# Side-chain changes in a nanobody against a Streptomyces helix-turn-helix transcriptional regulator

Target, a helix-turn-helix transcriptional regulator from Streptomyces: MGLAERRRAVGYSQETLAHLLGVDRTTVGRWESGRVFPQPPQRRGLANALGLSLDELDCLPLGSRRPLGARPRNPRHRESPTR

Starting nanobody, numbered sequentially rather than by an antibody scheme: QVQLVESGGGLVQAGGSLRLSCAASGSVSSDDVMGWYRQAPGKQRELVAAISGDGRTAYADSVKGRFTLSRDNAKNTVYLQMNSLKPEDTAVYYCNVETRFRYWGQGTQVTVSS

Structure prediction before any mutation:
């Protein structure tokens, strides 16, 4: 799933993740919307904070894929696989 | 594999303090983010505090100013100093290490009586 969903699954707010990475909360927001890509020095810290390899991070969708007007009902409450 | 050993929980009166410790061993890197989560009965587990390998911290809003997380990389140990405890802080506290496999400690009970 996307970056914002992974962040929430770990339990971080945007502010929490920003503090751990030493960036502004709005920078996290721009990453999640796909307007800005994490720069190479930021990617390792981001991967570490999210419990991902760099390859897994690079495969995450950055930006919204949410269809307008179609909101998924709450997915089953189970731990999501990391694949 | 990673082993996490937690200590320091207990019963304390409101306004009191506790210090939790979590020592990590095994395949843990000093670059891994470590943290504390808590789960009260009937509630979802929530982040309390996390610390990066280079010492940056983040806290849940409910504990900012009262809890301090620190890290001793030589011992792979994190410490959660909990001051000004409130009954709402009552929960099982879990240490974790963020890797591909999220590792958890056994949990330590913190009970704050009014």
């Amino acid at each position: 799933m996307g970056l914002a969903e992974r962040r929430r699954a770990v339990g971080y707010s945007q502010e929490t993740l920003a503090h751990l990475l030493g960036v502004d909360r709005t920078t996290v927001g721009r990453w999640e919307s796909g307007r800005v890509f994490p720069q190479p020095p930021q990617r390792r810290g981001l991967a570490n904070a999210l419990g991902l390899s760099l390859d897994e991070l690079d495969c995450l969708p950055l930006g919204s894929r949410r269809p307008l007007g179609a909101r998924p009902r709450n997915p089953r409450h189970r731990e999501s696989p990391t694949r | 594999q990673v082993q996490l050993v937690e200590s320091g929980g207990g019963l304390v009166q409101a306004g009191g303090s506790l210090r939790l410790s979590c020592a990590a061993s095994g395949s843990v890197s000093s670059d891994d983010v470590m943290g504390w989560y808590r789960q009260a009965p009937g509630k979802q587990r929530e982040l309390v505090a996390a610390i990066s390998g280079d010492g940056r911290t983040a806290y849940a809003d409910s504990v900012k100013g009262r809890f301090t997380l620190s890290r001793d990389n030589a011992k792979n140990t994190v410490y959660l100093q909990m001051n000004s405890l409130k009954p709402e802080d009552t929960a099982v506290y879990y240490c974790n290490v963020e890797t591909r496999f999220r590792y958890w400690g056994q949990g330590t009970q913190v009970t704050v009586s009014s």

All structures and effects on binding described here are computed predictions, not measurements.

## 1. I51L/T57R/R100G

The combination I51L/T57R/R100G is predicted to impair binding. In CDR3, R100 lies against the target's E56 and forms a salt bridge with it, whereas glycine has no side chain and only grazes that area. CDR2 positions 51 and 57 are marginal contacts before and after. The nanobody's V33 and S52 gain contacts with target N48 and L20, respectively. The lost charge pair is a plausible cause, although it is not tested alone. The starting nanobody remains the parent sequence.

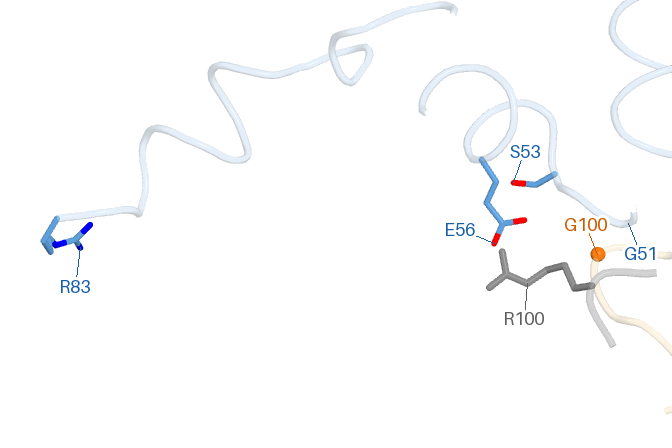
R100G beside target G51, S53 and E56, with the old side chain in gray, the new one in orange and target residues in blue. Throughout, dashed lines are the polar contacts of just the one model drawn; a bond that most other predictions lack is treated as absent in the text.

## 2. E98V

E98V, in CDR3, is predicted to improve binding. The glutamate rests against V10 on a target helix, and valine keeps that contact while adding target L50. Both partners are aliphatic, so a nonpolar side chain probably suits them better than a carboxylate, which is costly to shield from water. The change is carried into the parent sequence.

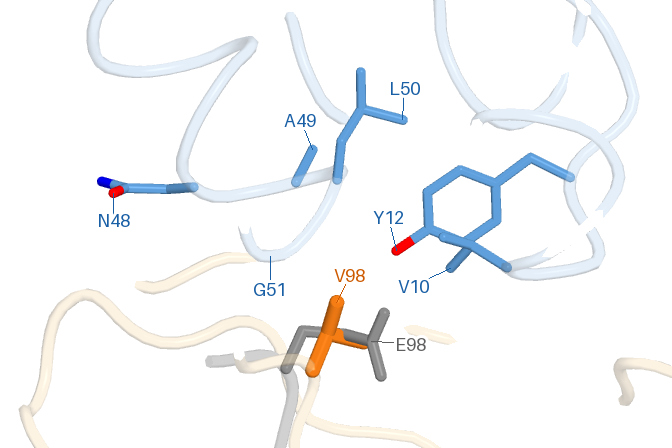
E98V with target V10, Y12, A49 and L50.

## 3. V33E

With V33E, in CDR1, predicted binding is severely impaired. The valine sits against the small, nonpolar A49 of the target. The variant cannot be placed reliably on the target, so its contacts are unknown, but a longer, charged side chain is presumably a poor match for an alanine methyl group. V33 stays.

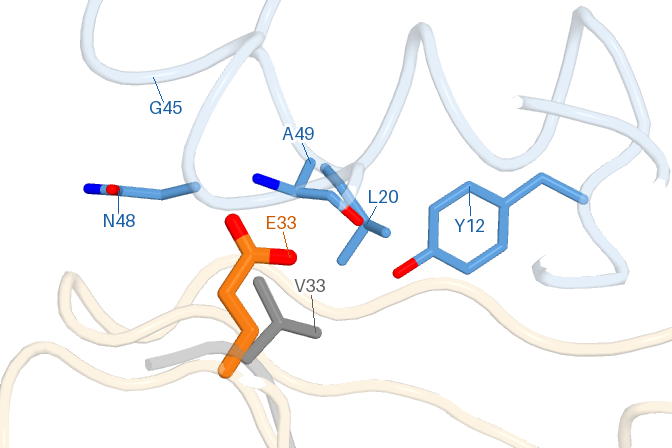
V33E laid onto the parent's pose, near target Y12, L20, N48 and A49.

## 4. R102Q

The CDR3 change R102Q is predicted to improve binding. Arginine and glutamine both lie against target V10, so the contacts do not explain the gain. A shorter, neutral side chain may be easier to accommodate beside this nonpolar residue. Q102 joins V98 in the parent sequence.

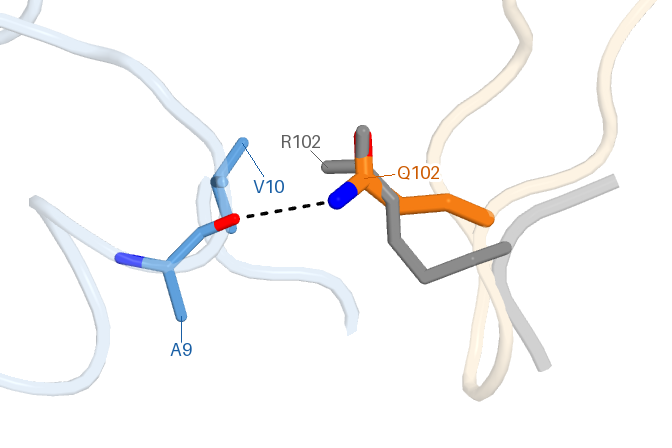
R102Q beside target A9 and V10.

## 5. D31S/T99G/F101V

Together, D31S/T99G/F101V are predicted to improve binding. In CDR3, T99 only brushes target R6 and G51, whereas G99 forms a hydrogen bond to R6 through its backbone. Glycine's flexibility may let the loop adopt the necessary shape. Position 31 in CDR1 stays at the fringe of target N48, and position 101 has no stable contact as either residue. No change can be credited individually, and all three enter the parent sequence.

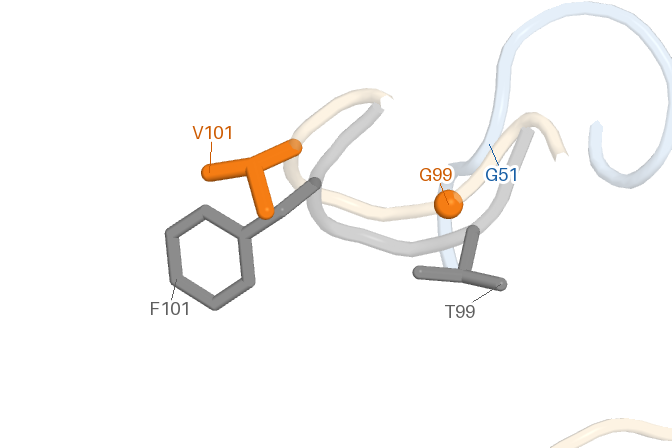
T99G and F101V with target G51.

## 6. V98G

V98G is predicted to impair binding greatly. It removes the CDR3 side chain that bridges target V10 and L50, and the model no longer settles on a dependable pose. Glycine would leave this nonpolar patch uncovered and, next to G99, might make the loop too flexible. The parent sequence keeps valine.

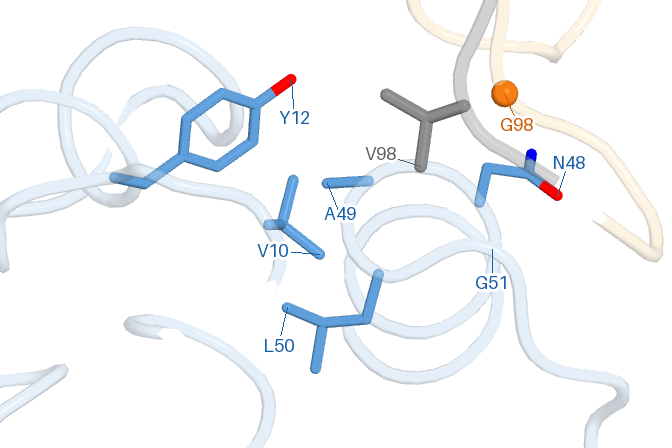
V98G superimposed on the parent's pose, with target V10, Y12, A49 and L50.

## 7. V33L

A large impairment of binding is predicted for V33L. Where valine contacts target A49, leucine also reaches Y12, L20 and N48, and the nanobody's Q102 gains a hydrogen bond to the backbone of target A9. However, CDR3 loses the backbone hydrogen bonds from G99 to target R6 and from R100 to target G51, along with the close fit of R100 against target E56. The larger residue seems to win local contacts by displacing CDR3, and it is not retained.

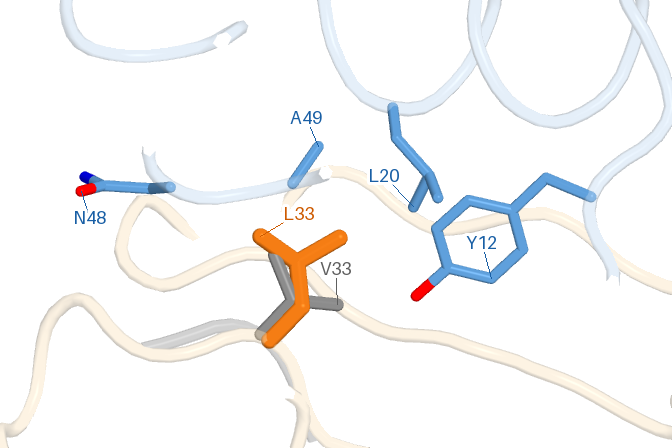
V33L among target Y12, L20, N48 and A49.

## 8. V33P

V33P is predicted to impair binding, though less than the other changes at this position. Proline keeps the contact with target A49 and adds N48, while the nanobody's A58 picks up target H19. Two hydrogen bonds to the target backbone disappear, from R100 to G51 and from Q102 to V10. Proline is close to valine in size, but its constrained backbone may shift how the nanobody sits. Valine is kept.

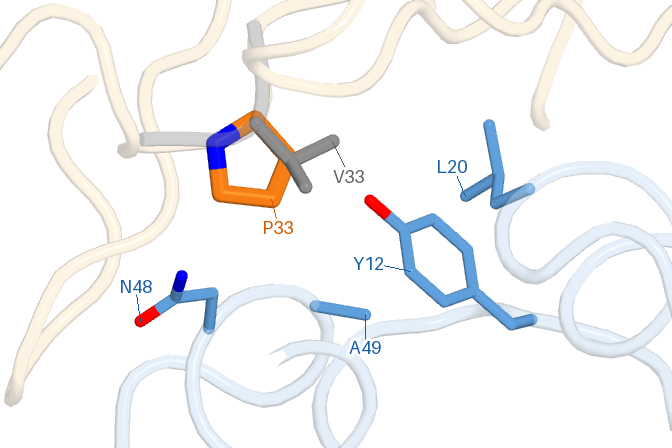
V33P with target Y12, L20, N48 and A49.

## 9. I51D

In CDR2, I51D is predicted to impair binding markedly. Either residue makes only glancing contact with target L20, but the neighboring A50 loses its contact with target Y12. Position 51 usually points into a nanobody's own core, so a charge here may disturb the strand that presents A50. The parent sequence is unchanged.

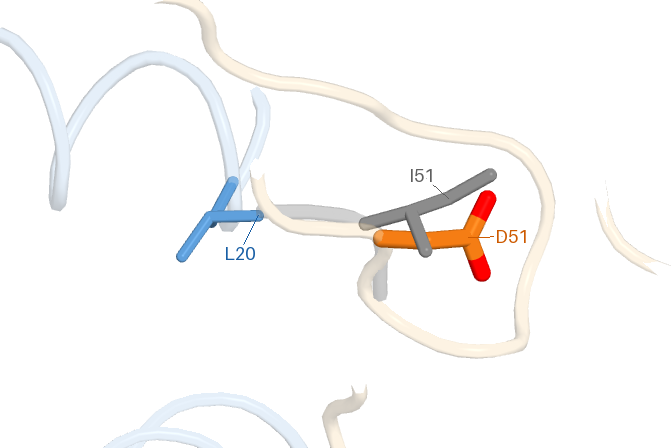
I51D near target L20.

## 10. S31A/R56G/G99L

The design S31A/R56G/G99L is predicted to impair binding substantially. R56 in CDR2 stretches across target L20, L21 and G22, where a helix gives way to a loop, and glycine merely skims H19 and L20. The nanobody's S52 gains a hydrogen bond to the backbone of target L20, but A50 parts from target Y12. Position 31 stays peripheral, and L99 preserves the backbone bond to target R6, which therefore does not require glycine. The missing arginine is the likeliest cause, and none of the changes is kept.

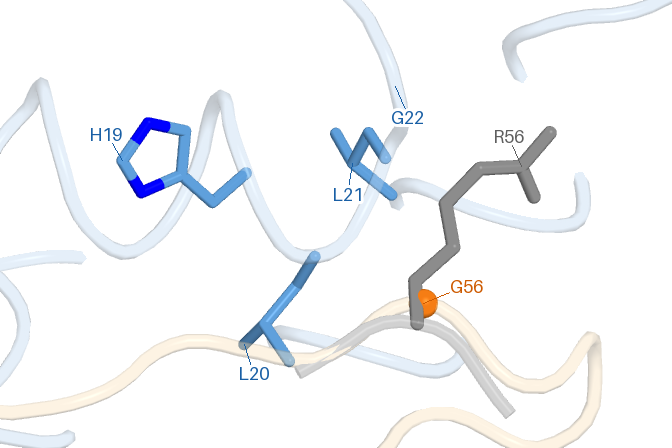
R56G with target H19, L20, L21 and G22.

## 11. S52N/V98G/Q102P

S52N/V98G/Q102P is predicted to impair binding severely. In CDR2, N52 turns a faint contact with target L20 into a hydrogen bond to its backbone. Yet G98 and P102 have no lasting contacts, so both lose target V10, including the hydrogen bond from Q102. The backbone bonds from G99 and R100 to target R6 also go, as does the contact of A50 with target Y12. V98G is very unfavorable alone and could account for much of this. The design is set aside.

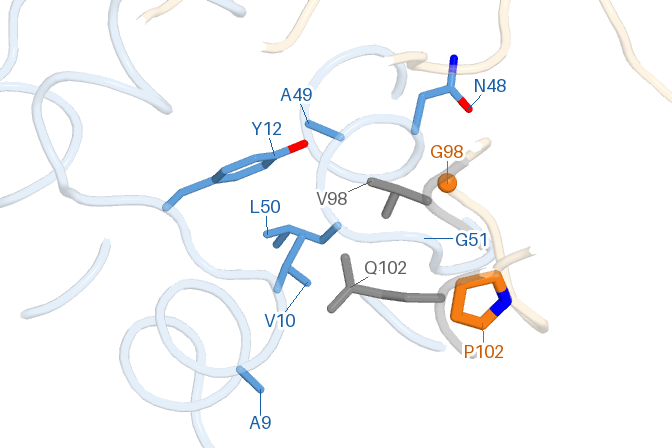
V98G and Q102P with target A9, V10, Y12 and L50.

## 12. S31Y/R56K/G99L

Binding is predicted to be impaired by S31Y/R56K/G99L. Lysine covers the same target residues as arginine, L20, L21 and G22. L99 keeps the backbone bond to target R6, and even tyrosine at position 31 hardly reaches target N48. The one contact lost is between the nanobody's A50 and target Y12, which cannot be traced to a particular change. The parent sequence stands.

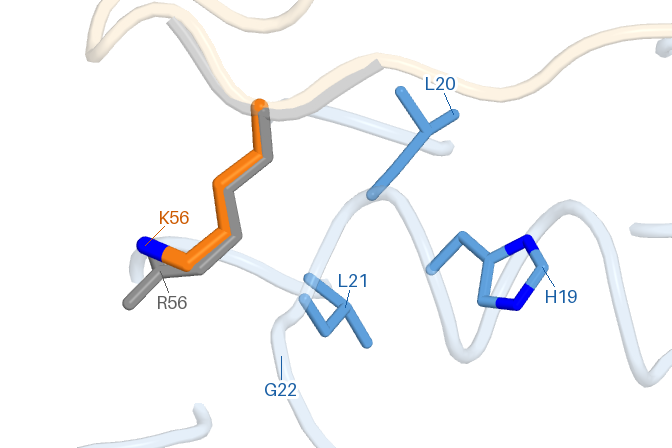
R56K alongside target H19, L20, L21 and G22.

## 13. D32S

D32S is predicted to leave binding essentially unchanged. Neither residue at this CDR1 position engages the target consistently, which fits the indifference to losing a negative charge. The parent sequence retains D32.

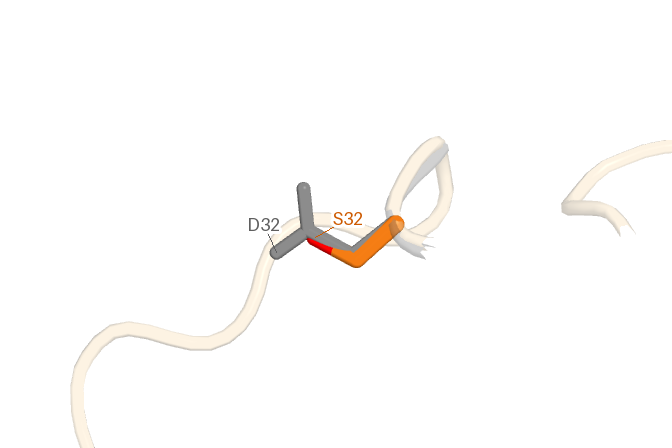
D32S, with no target residue near enough to be drawn.

## 14. S52W/R56I/G99T

For S52W/R56I/G99T, the prediction is greatly impaired binding. The variant has no trustworthy pose from which to read contacts. Tryptophan may be too bulky where S52 just reaches target L20, and isoleucine may be too short to follow R56 across target L21 and G22. Threonine also returns to position 99, where it previously lacked the backbone bond to target R6. These effects cannot be separated, and the design is dropped.

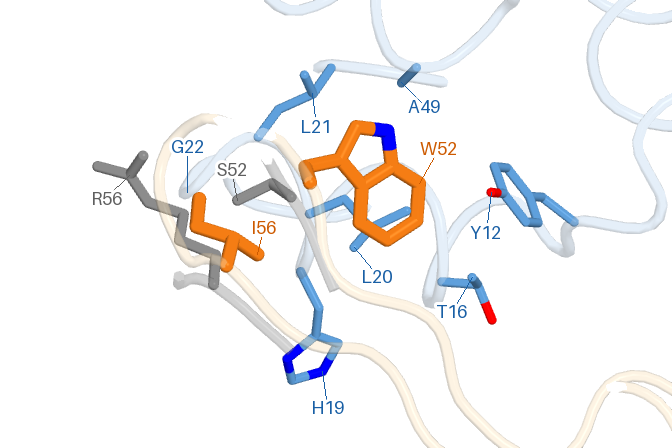
R56I and S52W laid onto the parent's pose, near target H19, L20, L21 and G22.

## 15. R56T

On its own, R56T is predicted to impair binding strongly. Threonine still contacts target L20 but falls short of L21 and G22, and the nanobody's Q102 loses its hydrogen bond to the backbone of target V10. Since R56 forms no salt bridge here, its value probably lies in its reach across the end of the helix. Arginine is retained.

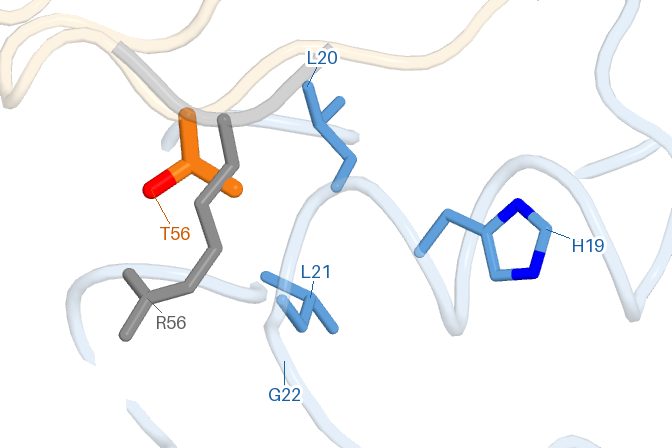
R56T beside target H19, L20, L21 and G22.

## 16. R56K/R100H/Q102R

R56K/R100H/Q102R is predicted to impair binding heavily. K56 again preserves the contacts with target L20 to G22, but H100 and R102 both disengage. Position 100 gives up its salt bridge with target E56 and its backbone bonds to R6 and G51, position 102 leaves target V10, and A50 loses target Y12. Histidine, shorter and mostly neutral, is probably a poor substitute for arginine, while Q102R reverses an earlier gain. None of the three is adopted.

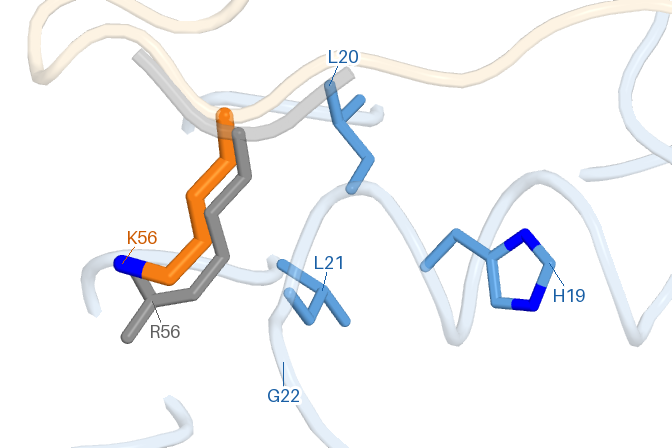
R56K with target H19, L20, L21 and G22.

## 17. V98A

V98A is predicted to impair binding by a wide margin. Alanine loses valine's hold on target V10 and L50 and only lightly touches N48, A49 and G51. The bonds from G99 and R100 to target R6 vanish, together with the contact between A50 and target Y12. As with glycine, the residue appears too small to seat CDR3 on this patch. V98 remains.

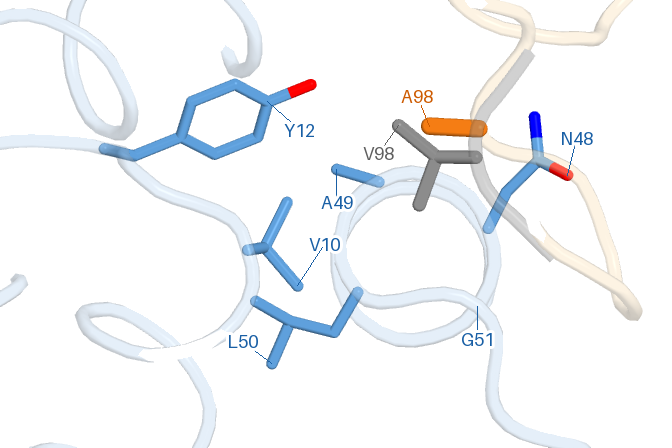
V98A among target V10, Y12, N48, A49, L50 and G51.

## 18. S52F/R56Y/V98I

The changes S52F/R56Y/V98I are predicted to impair binding profoundly. No reliable arrangement of the complex emerges. Two aromatic rings may crowd CDR2 against target L20, and isoleucine adds bulk between target V10 and L50. Because V98I is not tested alone, its own effect is unknown. The parent sequence is kept.

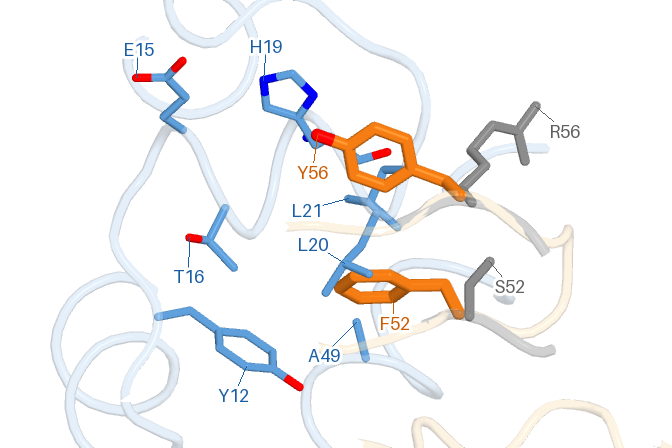
R56Y and S52F superimposed on the parent's pose, near target T16, H19, L20 and L21.

## What the predictions favor

The best design is design 5, which carries D31S/E98V/T99G/F101V/R102Q. It is predicted to bind far better than the starting nanobody, with a modelled interface of moderate confidence.

Its sequence is: QVQLVESGGGLVQAGGSLRLSCAASGSVSSSDVMGWYRQAPGKQRELVAAISGDGRTAYADSVKGRFTLSRDNAKNTVYLQMNSLKPEDTAVYYCNVVGRVQYWGQGTQVTVSS

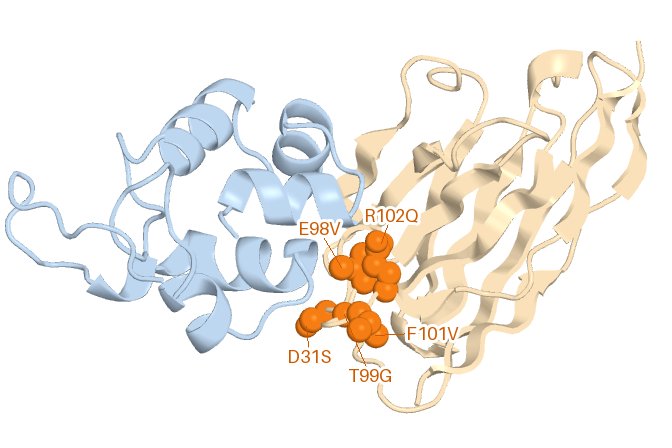
The final complex, with the target in pale blue, the nanobody in pale orange and side chains that differ from the start as orange spheres.

In CDR3, the predictions favor a mid-sized nonpolar residue at position 98, with valine covering target V10 and L50. Glutamine is preferred to arginine at 102, where it lies against target V10 and bonds to its backbone. The backbones of G99 and R100 bond to target R6, and R100 also engages target G51 and pairs with E56, although neither position is changed in isolation.

Elsewhere, the predictions favor valine at 33 against target A49, a long arginine at 56 across target L20 to G22, and isoleucine over aspartate at 51. The nanobody's L47, A50 and A58 cover the target surface formed by Y12, T16 and L20, while Y37 bonds to the backbone of target V10 and K64 pairs with target E15. These five are never varied, so their preferences are untested.

The changes to avoid are shrinking residue 98 or 56, placing an acid at 33, 51 or 98, and putting leucine or proline at 33. Aromatic residues at 52 are suspect, but appear only in combinations. Extra local contacts do not appear to pay when they come at the cost of CDR3's hydrogen bonds to the target.